# Antibody Fv design against a Leptospiraceae STAS domain-containing protein

The target was a STAS domain-containing protein from a Leptospiraceae bacterium.

Target sequence: MGEDFKLSIEYEKDGTIPVIYLEGEITSEADEDISSAYSSIPSELKKKVVIEFSKTMYINSAGIATLIGLITKASEAQGKIEFSGLNSHFKKVMDIVGLADFVVIHDSLEQALEN

Starting Fv, with heavy (HC) and light (LC) chains each numbered sequentially: VH: QVQLVQSGAEVKKPGSSVKVSCKASGGDVNIRTLGWVRQAPGQGLEWVGSVMLILGSANYARKFQGRVTITADKSSNIAYMELTSLRFEDTAVYYCAREFLTEAGDDVGYWFRYIDVWGQGTTVTVSS VL: QSALTQPPSASGSPGQSVTISCTGTYNDGGDYEFVSWYQQHAGKVPKLMIFEVSGRPSGVPDRFSGSKSGNTASLTVSGLQAEDEADYYCSSYVSSVKVYVFGGGTKLTVL

Predicted complex (target, then binder):
Amino acid sequence: MGEDFKLSIEYEKDGTIPVIYLEGEITSEADEDISSAYSSIPSELKKKVVIEFSKTMYINSAGIATLIGLITKASEAQGKIEFSGLNSHFKKVMDIVGLADFVVIHDSLEQALEN
Amino acid sequence: QVQLVQSGAEVKKPGSSVKVSCKASGGDVNIRTLGWVRQAPGQGLEWVGSVMLILGSANYARKFQGRVTITADKSSNIAYMELTSLRFEDTAVYYCAREFLTEAGDDVGYWFRYIDVWGQGTTVTVSS
Amino acid sequence: QSALTQPPSASGSPGQSVTISCTGTYNDGGDYEFVSWYQQHAGKVPKLMIFEVSGRPSGVPDRFSGSKSGNTASLTVSGLQAEDEADYYCSSYVSSVKVYVFGGGTKLTVL
Repeated sequence: MGEDFKLSIEYEKDGTIPVIYLEGEITSEADEDISSAYSSIPSELKKKVVIEFSKTMYINSAGIATLIGLITKASEAQGKIEFSGLNSHFKKVMDIVGLADFVVIHDSLEQALEN
Repeated sequence: QVQLVQSGAEVKKPGSSVKVSCKASGGDVNIRTLGWVRQAPGQGLEWVGSVMLILGSANYARKFQGRVTITADKSSNIAYMELTSLRFEDTAVYYCAREFLTEAGDDVGYWFRYIDVWGQGTTVTVSS
Repeated sequence: QSALTQPPSASGSPGQSVTISCTGTYNDGGDYEFVSWYQQHAGKVPKLMIFEVSGRPSGVPDRFSGSKSGNTASLTVSGLQAEDEADYYCSSYVSSVKVYVFGGGTKLTVL
């Protein structure tokens, strides 16, 4: 529990693409940190924000609700959320919960940064 | 505990349309997917489609593609099903149903999706 | 198009066990990995009896059980009682095509 969730933001591609890295367990405990990280991004850079899951170990229903909230906030700001780093298990989770229709899911961070 | 309350019975002519509503109340999860399942007299259950209330994402059974529209009003927690070009065979009870989504048991990240709560049903009768 | 096939009827005497099958038909590559079962008495709304192969909701008697082998799920009703006379439907969410499918239903008669 003490090291279950960690978040960092990097501005990739010469500072033009914000990438939010999520490590560990995405539960209700992560909601405020994820929301705050997104809000901290300058509005002109919200046209494309990548969420990176390579070190994500677990997502429960509260974590999914947080991601839905983030997608909704991005839509209201005329921005776009994209995902990278999902393993095959989490890709199936995104299909089951219905999020795969609302975000671009890249096979790698490199691919997410090219587009 | 989630409760689903549907609009009242409808009598419609062939070729017209019907719009049935379903209001969801209760429950603790932010993810709410409401589906529609119909049952013609003497027949089995048939899934029509569903919508995720927050995102408005809808999916439909192939049989109903082009004739059904399922929408959501997230401010009021109401889902709607509109069926157009009504035929006699569309006479049925239309149930609202919650498609429940949960992580499974003690094993990591395993997810289930099934219908756990049903509305009282709305009878739609198509007659000339 | 995917389908779940059930026998149209089943019967048993009080105290006996009855098993109702639900078999997936592969016509588009869909998986029926997790099947749920619903009971519907005449004139009533359906009720969830078994979720996701073998899970039992609170308030459902333990004489109702579910299992799966290959593409066939089974609902077993042991210690059959008159109140078990109803229609039983299996269902599954097919995530690859994002649809629910119901079986055709089985009318269970208690003799």

All structures and binding effects described here were predicted by computation, and none was measured.

## Round 1

HC V108P, in CDR-H3, left the prediction essentially unchanged and was not kept. Val108 had only grazed target Met57, Tyr58 and His89, and proline still brushed Tyr58 and His89. So loose a contact apparently tolerated the rigid ring without benefiting from it.

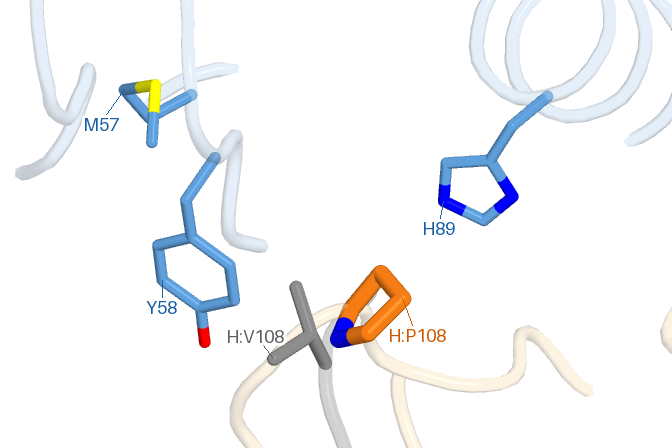
HC V108P beside target Met57, Tyr58 and His89, with the old side chain in gray, the new one in orange and target residues in blue. Throughout, dashed lines are the polar contacts of just the one model drawn; the text counts only contacts that most of the models share.

## Round 2

HC L55I + L101F + E103L came out behind the starting design in the prediction and was dropped. Leu55 in CDR-H2 had rested against target Ile68 and Phe102. In CDR-H3, Leu101 had covered target Ile96 and Val97, while Glu103 had hydrogen-bonded to the backbone of target Ser61. The variant could not be placed reliably. Leucine cannot make that side-chain bond, but either hydrophobic swap could also have contributed.

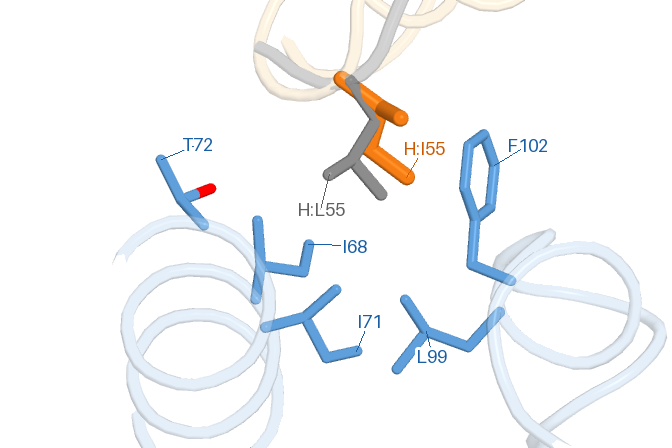
HC L55I, with the variant overlaid on the earlier design's pose, near target Ile68, Ile71 and Phe102.

## Round 3

HC W111L was predicted to weaken binding, so tryptophan stayed. From CDR-H3, its broad indole ring had spanned target Asn60, Ser61, Ile64, Val93, Ile96 and Val97. The leucine variant gave no dependable pose, but a smaller, branched side chain probably could not cover this largely hydrophobic patch.

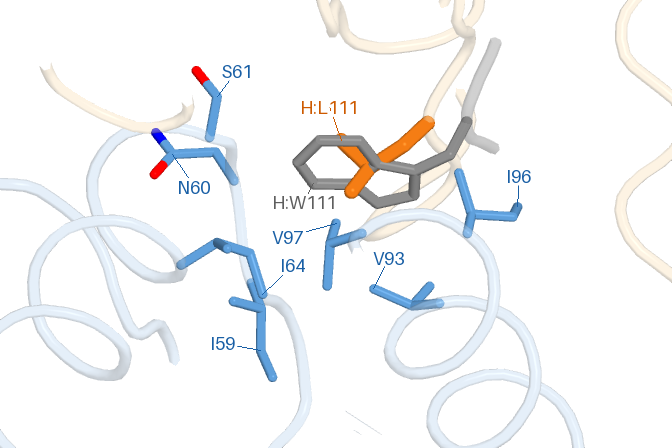
HC W111L among target Asn60, Ser61, Ile64, Val93, Ile96 and Val97.

## Round 4

HC S57A, in CDR-H2, scored about level with the starting design and was not adopted. Both serine and alanine lay against target Phe102, suggesting that the hydroxyl added little to this contact with an aromatic ring.

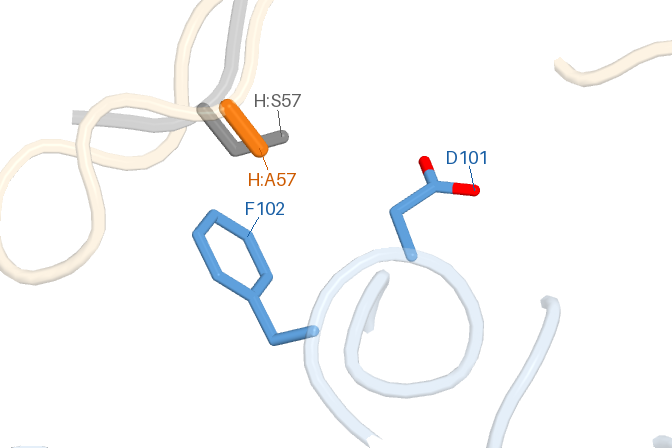
HC S57A next to target Asp101 and Phe102.

## Round 5

LC Y93H + S95K, both in CDR-L3, gave a predicted loss and was discarded. Tyr93 had lightly touched target Asp95 and Ile96, and Ser95 had skimmed target Lys92 and Ile96. The variant's placement was uncertain. The new lysine might have been repelled by target Lys92, but these faint contacts did not settle the cause.

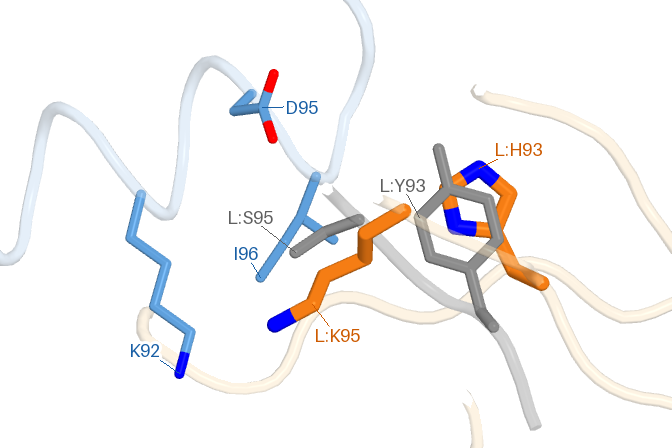
LC Y93H + S95K near target Lys92, Asp95 and Ile96.

## Round 6

HC N30D + R32Q + G109N produced a predicted gain and became the best design so far. In CDR-H3, Asn109 preserved glycine's backbone hydrogen bond to target His89, added packing against target Tyr58 and Ile59, and hydrogen-bonded to the Ile59 backbone. In CDR-H1, Asn30 had leaned on target Ala65, whereas Asp30 only grazed target Ile68. Position 32 made no lasting contact in either form, and neighbouring HC Ile31 lost its contact with target Ile64.

An amide reaching the backbone of a target loop offered a plausible explanation, although no swap was tested alone.

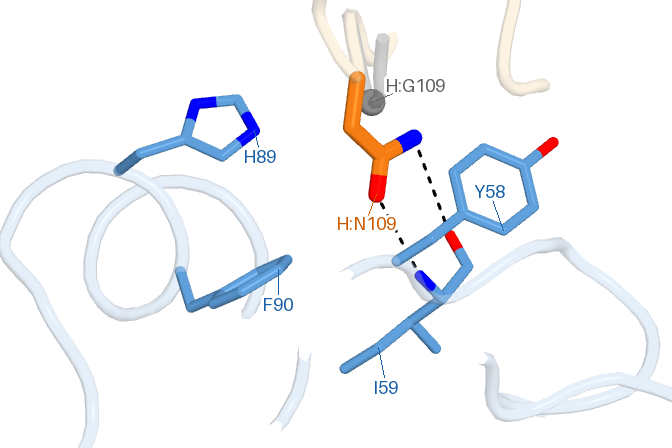
HC G109N beside target Tyr58, Ile59 and His89.

## Round 7

HC L55Y + E103S + W111Y was far inferior by the score to the best design so far and was rejected. Leu55 had met target Ile68 and Phe102, Glu103 had bonded to the backbone of target Ser61, and Trp111 had covered the patch around target Ile64 and Val93. No trustworthy pose emerged. Tyrosine may have crowded position 55, serine may have fallen short of Ser61, and the smaller ring at 111 may have left surface uncovered.

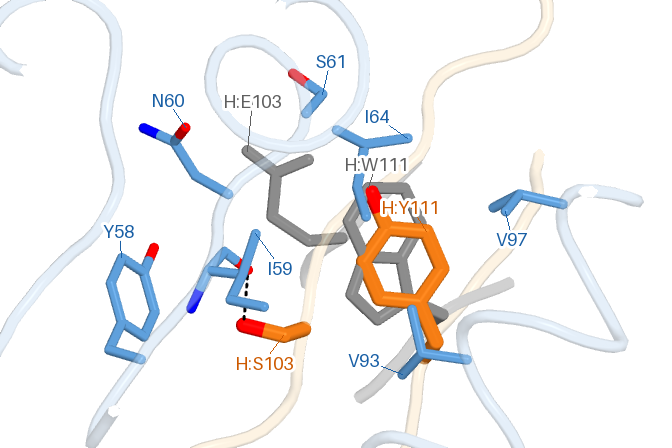
HC E103S + W111Y near target Asn60, Ser61, Ile64, Val93 and Val97.

## Round 8

HC L55I + R113H brought a large predicted loss and was set aside. Arg113 in CDR-H3 had lain along target Ile96 and hydrogen-bonded to its backbone, which the shorter histidine might not reach. Isoleucine branches closer to the backbone than leucine and may have fitted poorly against target Ile68 and Phe102. With the new contacts unresolved, neither swap could be singled out.

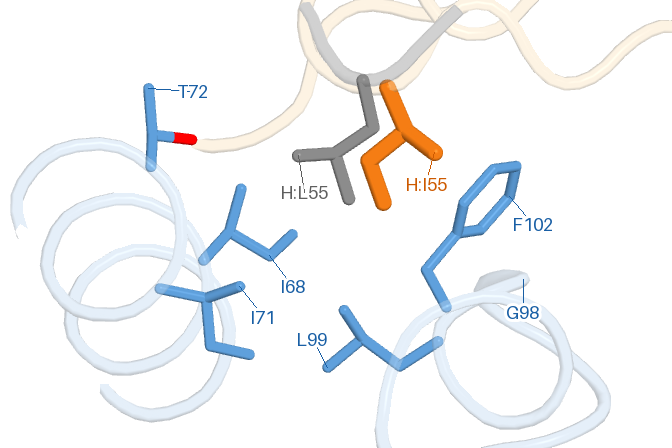
HC L55I beside target Ile68, Ile71, Leu99 and Phe102.

## Round 9

HC L101V was predicted to strengthen binding and was carried forward. Leucine had contacted both Ile96 and Val97 on a target helix, while valine retained only Val97. The shorter side chain may have sat more comfortably within CDR-H3 while remaining hydrophobic, but the contacts alone did not explain the gain.

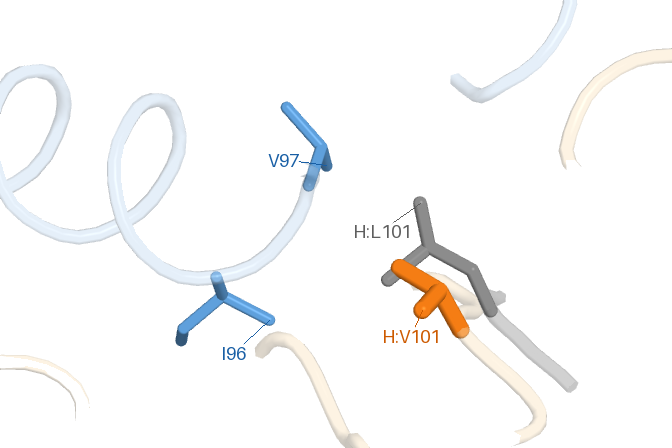
HC L101V next to target Ile96 and Val97.

## Round 10

HC D30N + V101L + N109G came out far behind in the prediction, and the round 9 design stood. These swaps restored the starting sequence except for HC Gln32. Asn30 brushed target Ala65, where Asp30 had had no stable partner, and Leu101 regained target Ile96. Gly109 made a backbone hydrogen bond to target His89, which Asn109 had only grazed in the round 9 model. HC Trp111 also gained a bond to the backbone of target Ile59.

The added contacts did not account for the loss. The result did suggest that R32Q alone could not reproduce the earlier gains.

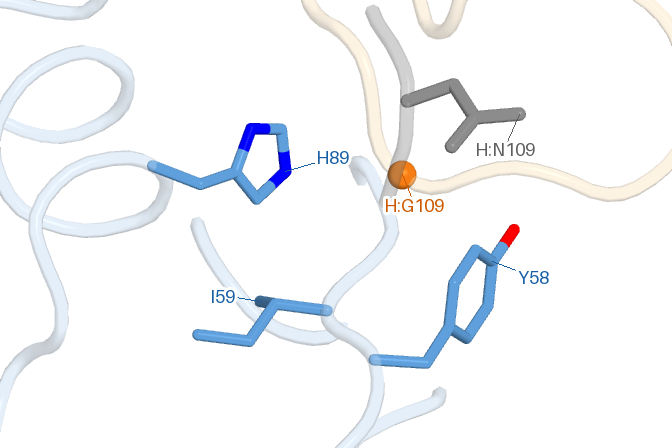
HC N109G, with the old binder overlaid on the new pose, near target Tyr58, Ile59 and His89.

## Round 11

HC E103P + V108P + N109G, all in CDR-H3, was expected to hurt and was not retained. Pro103 stayed against target Asn60 but lacked glutamate's hydrogen bonds to the side chain and backbone of target Ser61. Val108 had by now formed a backbone hydrogen bond to target His89, and proline replaced it with glancing contacts. Position 109 skimmed His89 either way. The missing hydrogen bonds were a likely cause.

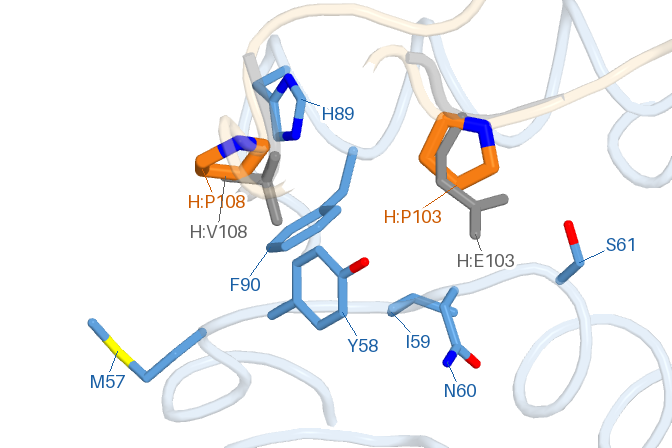
HC E103P + V108P beside target Tyr58, Asn60, Ser61 and His89.

## Round 12

HC E103P alone was inferior by the score, so glutamate remained. Proline gave up the packing against target Asn60 and the hydrogen bonds to target Ser61, which it only brushed. A new contact between HC Asp30 and target Ala65 did not compensate. This pointed to the value of a carboxylate accepting bonds from Ser61, though proline might also have strained the loop.

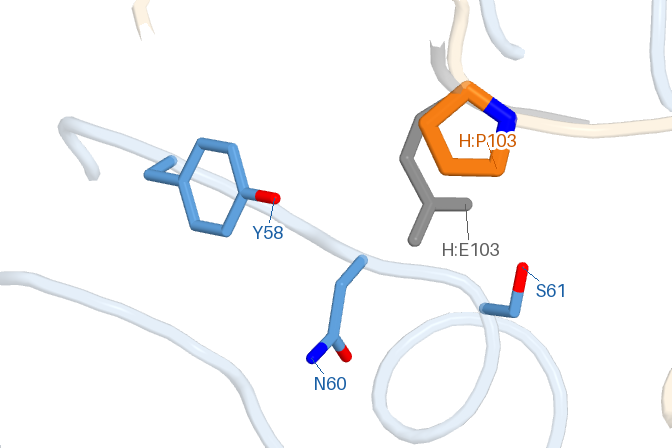
HC E103P near target Tyr58, Asn60 and Ser61.

## Round 13

HC M52I + I54A, in CDR-H2, gave a large predicted gain and became the best design so far. Met52 and Ile54 had both pressed against Ile68 on a target helix. Ile52 instead settled against target Gly98, and Ala54 only skimmed target Ile68 and Thr72. Elsewhere, HC Asp30 gained packing and a hydrogen bond with target Ser61, plus a bond to the backbone of target Ala62. HC Leu55 lost its packing against target Phe102.

Less bulk around Ile68 may have let CDR-H1 seat better at the start of that helix, but the two swaps were not separated.

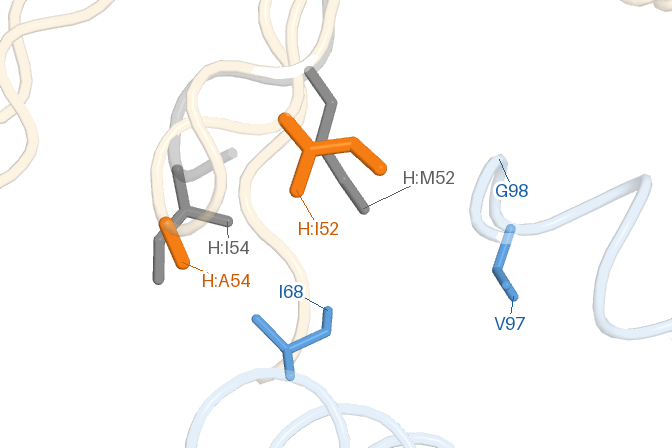
HC M52I + I54A beside target Ile68, Val97 and Gly98.

## Round 14

HC D30N + T33I + S57A came out ahead in the prediction, and all three swaps were kept. Asn30 held aspartate's packing against target Ser61 and Ala62 and its bond to Ser61, but not the bond to the Ala62 backbone. In CDR-H1, Ile33 just reached target Val97, whereas threonine had made no consistent contact. Ala57, like serine, lay against target Phe102.

The HC Ala54 backbone also gained a hydrogen bond to target Thr72, while HC Ile52 and Asn109 lost their packing against target Gly98 and Tyr58, respectively. Extra hydrophobic surface or a small shift in seating may have helped. S57A had been neutral in round 4, though in a different background.

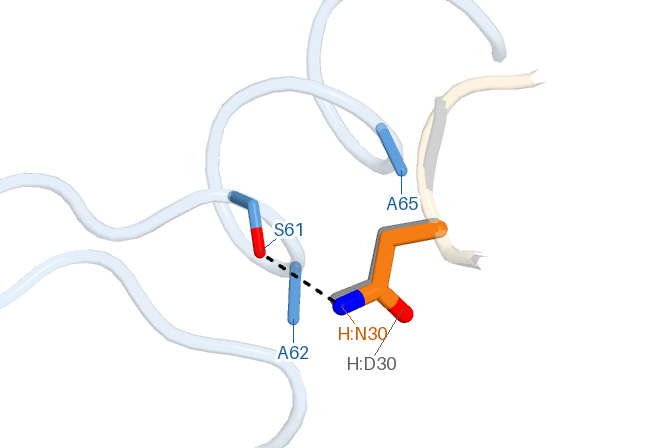
HC D30N near target Ser61, Ala62 and Ala65.

## Round 15

HC A58P + N109Y made no appreciable difference to the prediction and was not adopted. In CDR-H2, Pro58 lost alanine's faint contact with target Phe102. Tyr109 nestled against target Tyr58 and His89, whereas asparagine had only grazed His89. Either the effects offset each other or both were small.

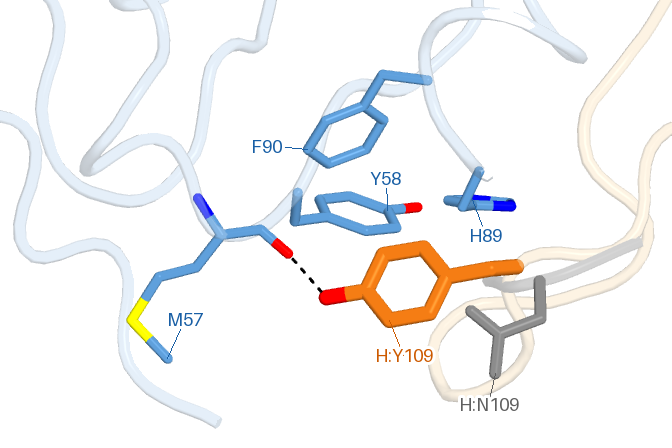
HC N109Y beside target Met57, Tyr58, His89 and Phe90.

## Round 16

HC I31L + HC N109Y + LC D28P scored on a par with the best design so far, which stayed in place. Tyr109 again met target Tyr58 and His89, now bonding to the target Met57 backbone and, through its own backbone, to His89. In CDR-H1, Leu31 kept target Ser61 and Ile64 but lost Val97, and HC Asn30 traded its hold on target Ser61 and Ala62 for Ala65. LC position 28, in CDR-L1, had no persistent contact before or after. Losses around CDR-H1 may have cancelled gains in CDR-H3.

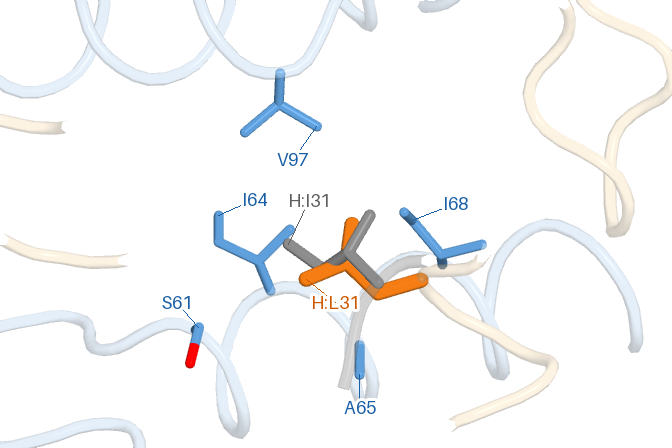
HC I31L among target Ser61, Ile64, Ala65 and Val97.

## Round 17

LC S95L was neutral in the prediction and was not kept. Serine already sat against target Asp95 and Ile96, and leucine extended the contact to target Lys92. More hydrocarbon beside these charged residues apparently offered little.

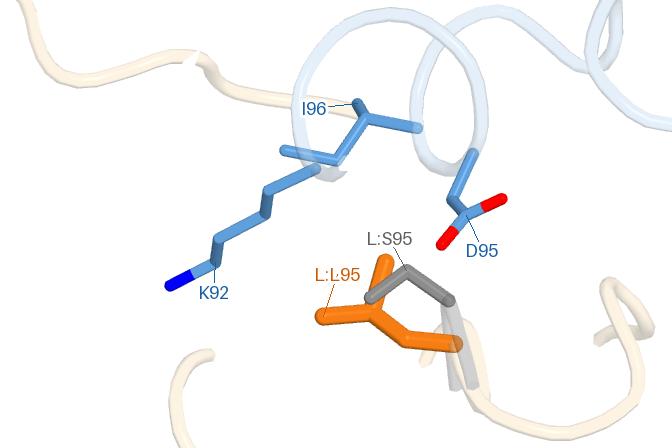
LC S95L next to target Lys92, Asp95 and Ile96.

## The best design overall

The round 14 design was the best overall and was far superior to the start by the score. It carried HC R32Q + T33I + M52I + I54A + S57A + L101V + G109N, with HC position 30 back at asparagine and the LC unchanged. Its interface was predicted with confidence.

Final sequence: VH: QVQLVQSGAEVKKPGSSVKVSCKASGGDVNIQILGWVRQAPGQGLEWVGSVILALGAANYARKFQGRVTITADKSSNIAYMELTSLRFEDTAVYYCAREFVTEAGDDVNYWFRYIDVWGQGTTVTVSS VL: QSALTQPPSASGSPGQSVTISCTGTYNDGGDYEFVSWYQQHAGKVPKLMIFEVSGRPSGVPDRFSGSKSGNTASLTVSGLQAEDEADYYCSSYVSSVKVYVFGGGTKLTVL

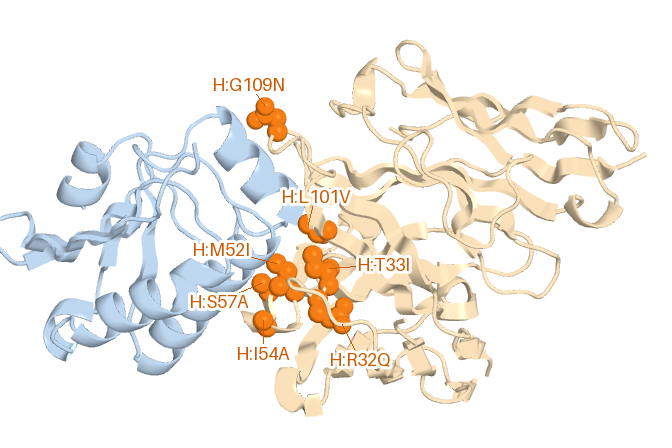
The whole final complex, with the target in pale blue, the binder in pale orange and side chains that differ from the start as orange spheres.

## What this target wants from a binder

The predictions favored a hydrophobic centre ringed by polar contacts. The large aromatic HC Trp111 covered target Ile64, Val93, Ile96 and Val97, supported by the branched aliphatic HC Ile31 and Val101. HC Glu103 supplied a hydrogen-bond acceptor for target Ser61, which HC Asn30 also engaged. The long donor HC Arg113 reached the backbone of target Ile96 and Val97, and the HC Val108 backbone bonded to target His89.

In CDR-H2, the models favored Ile52 paired with a small Ala54, leaving Leu55 against target Ile71 and Ala57 and Asn59 against target Phe102. The LC supplied complementary charges, Glu33 for target Lys92 and Lys98 for target Asp95 and Asp101, although neither was varied. LC Tyr93 bonded to the target Asp95 backbone.

The clearest swaps to avoid were HC W111L and HC E103P, each predicted to hurt alone. Replacements of HC Leu55, HC Arg113 and LC Tyr93, and lysine at LC 95, appeared only in losing combinations, so the case against them was less certain. Added contact at the edges, from HC Tyr109 or LC Leu95, brought no net predicted gain in the variants tried, whereas making side chains more compact beside the target's helices did.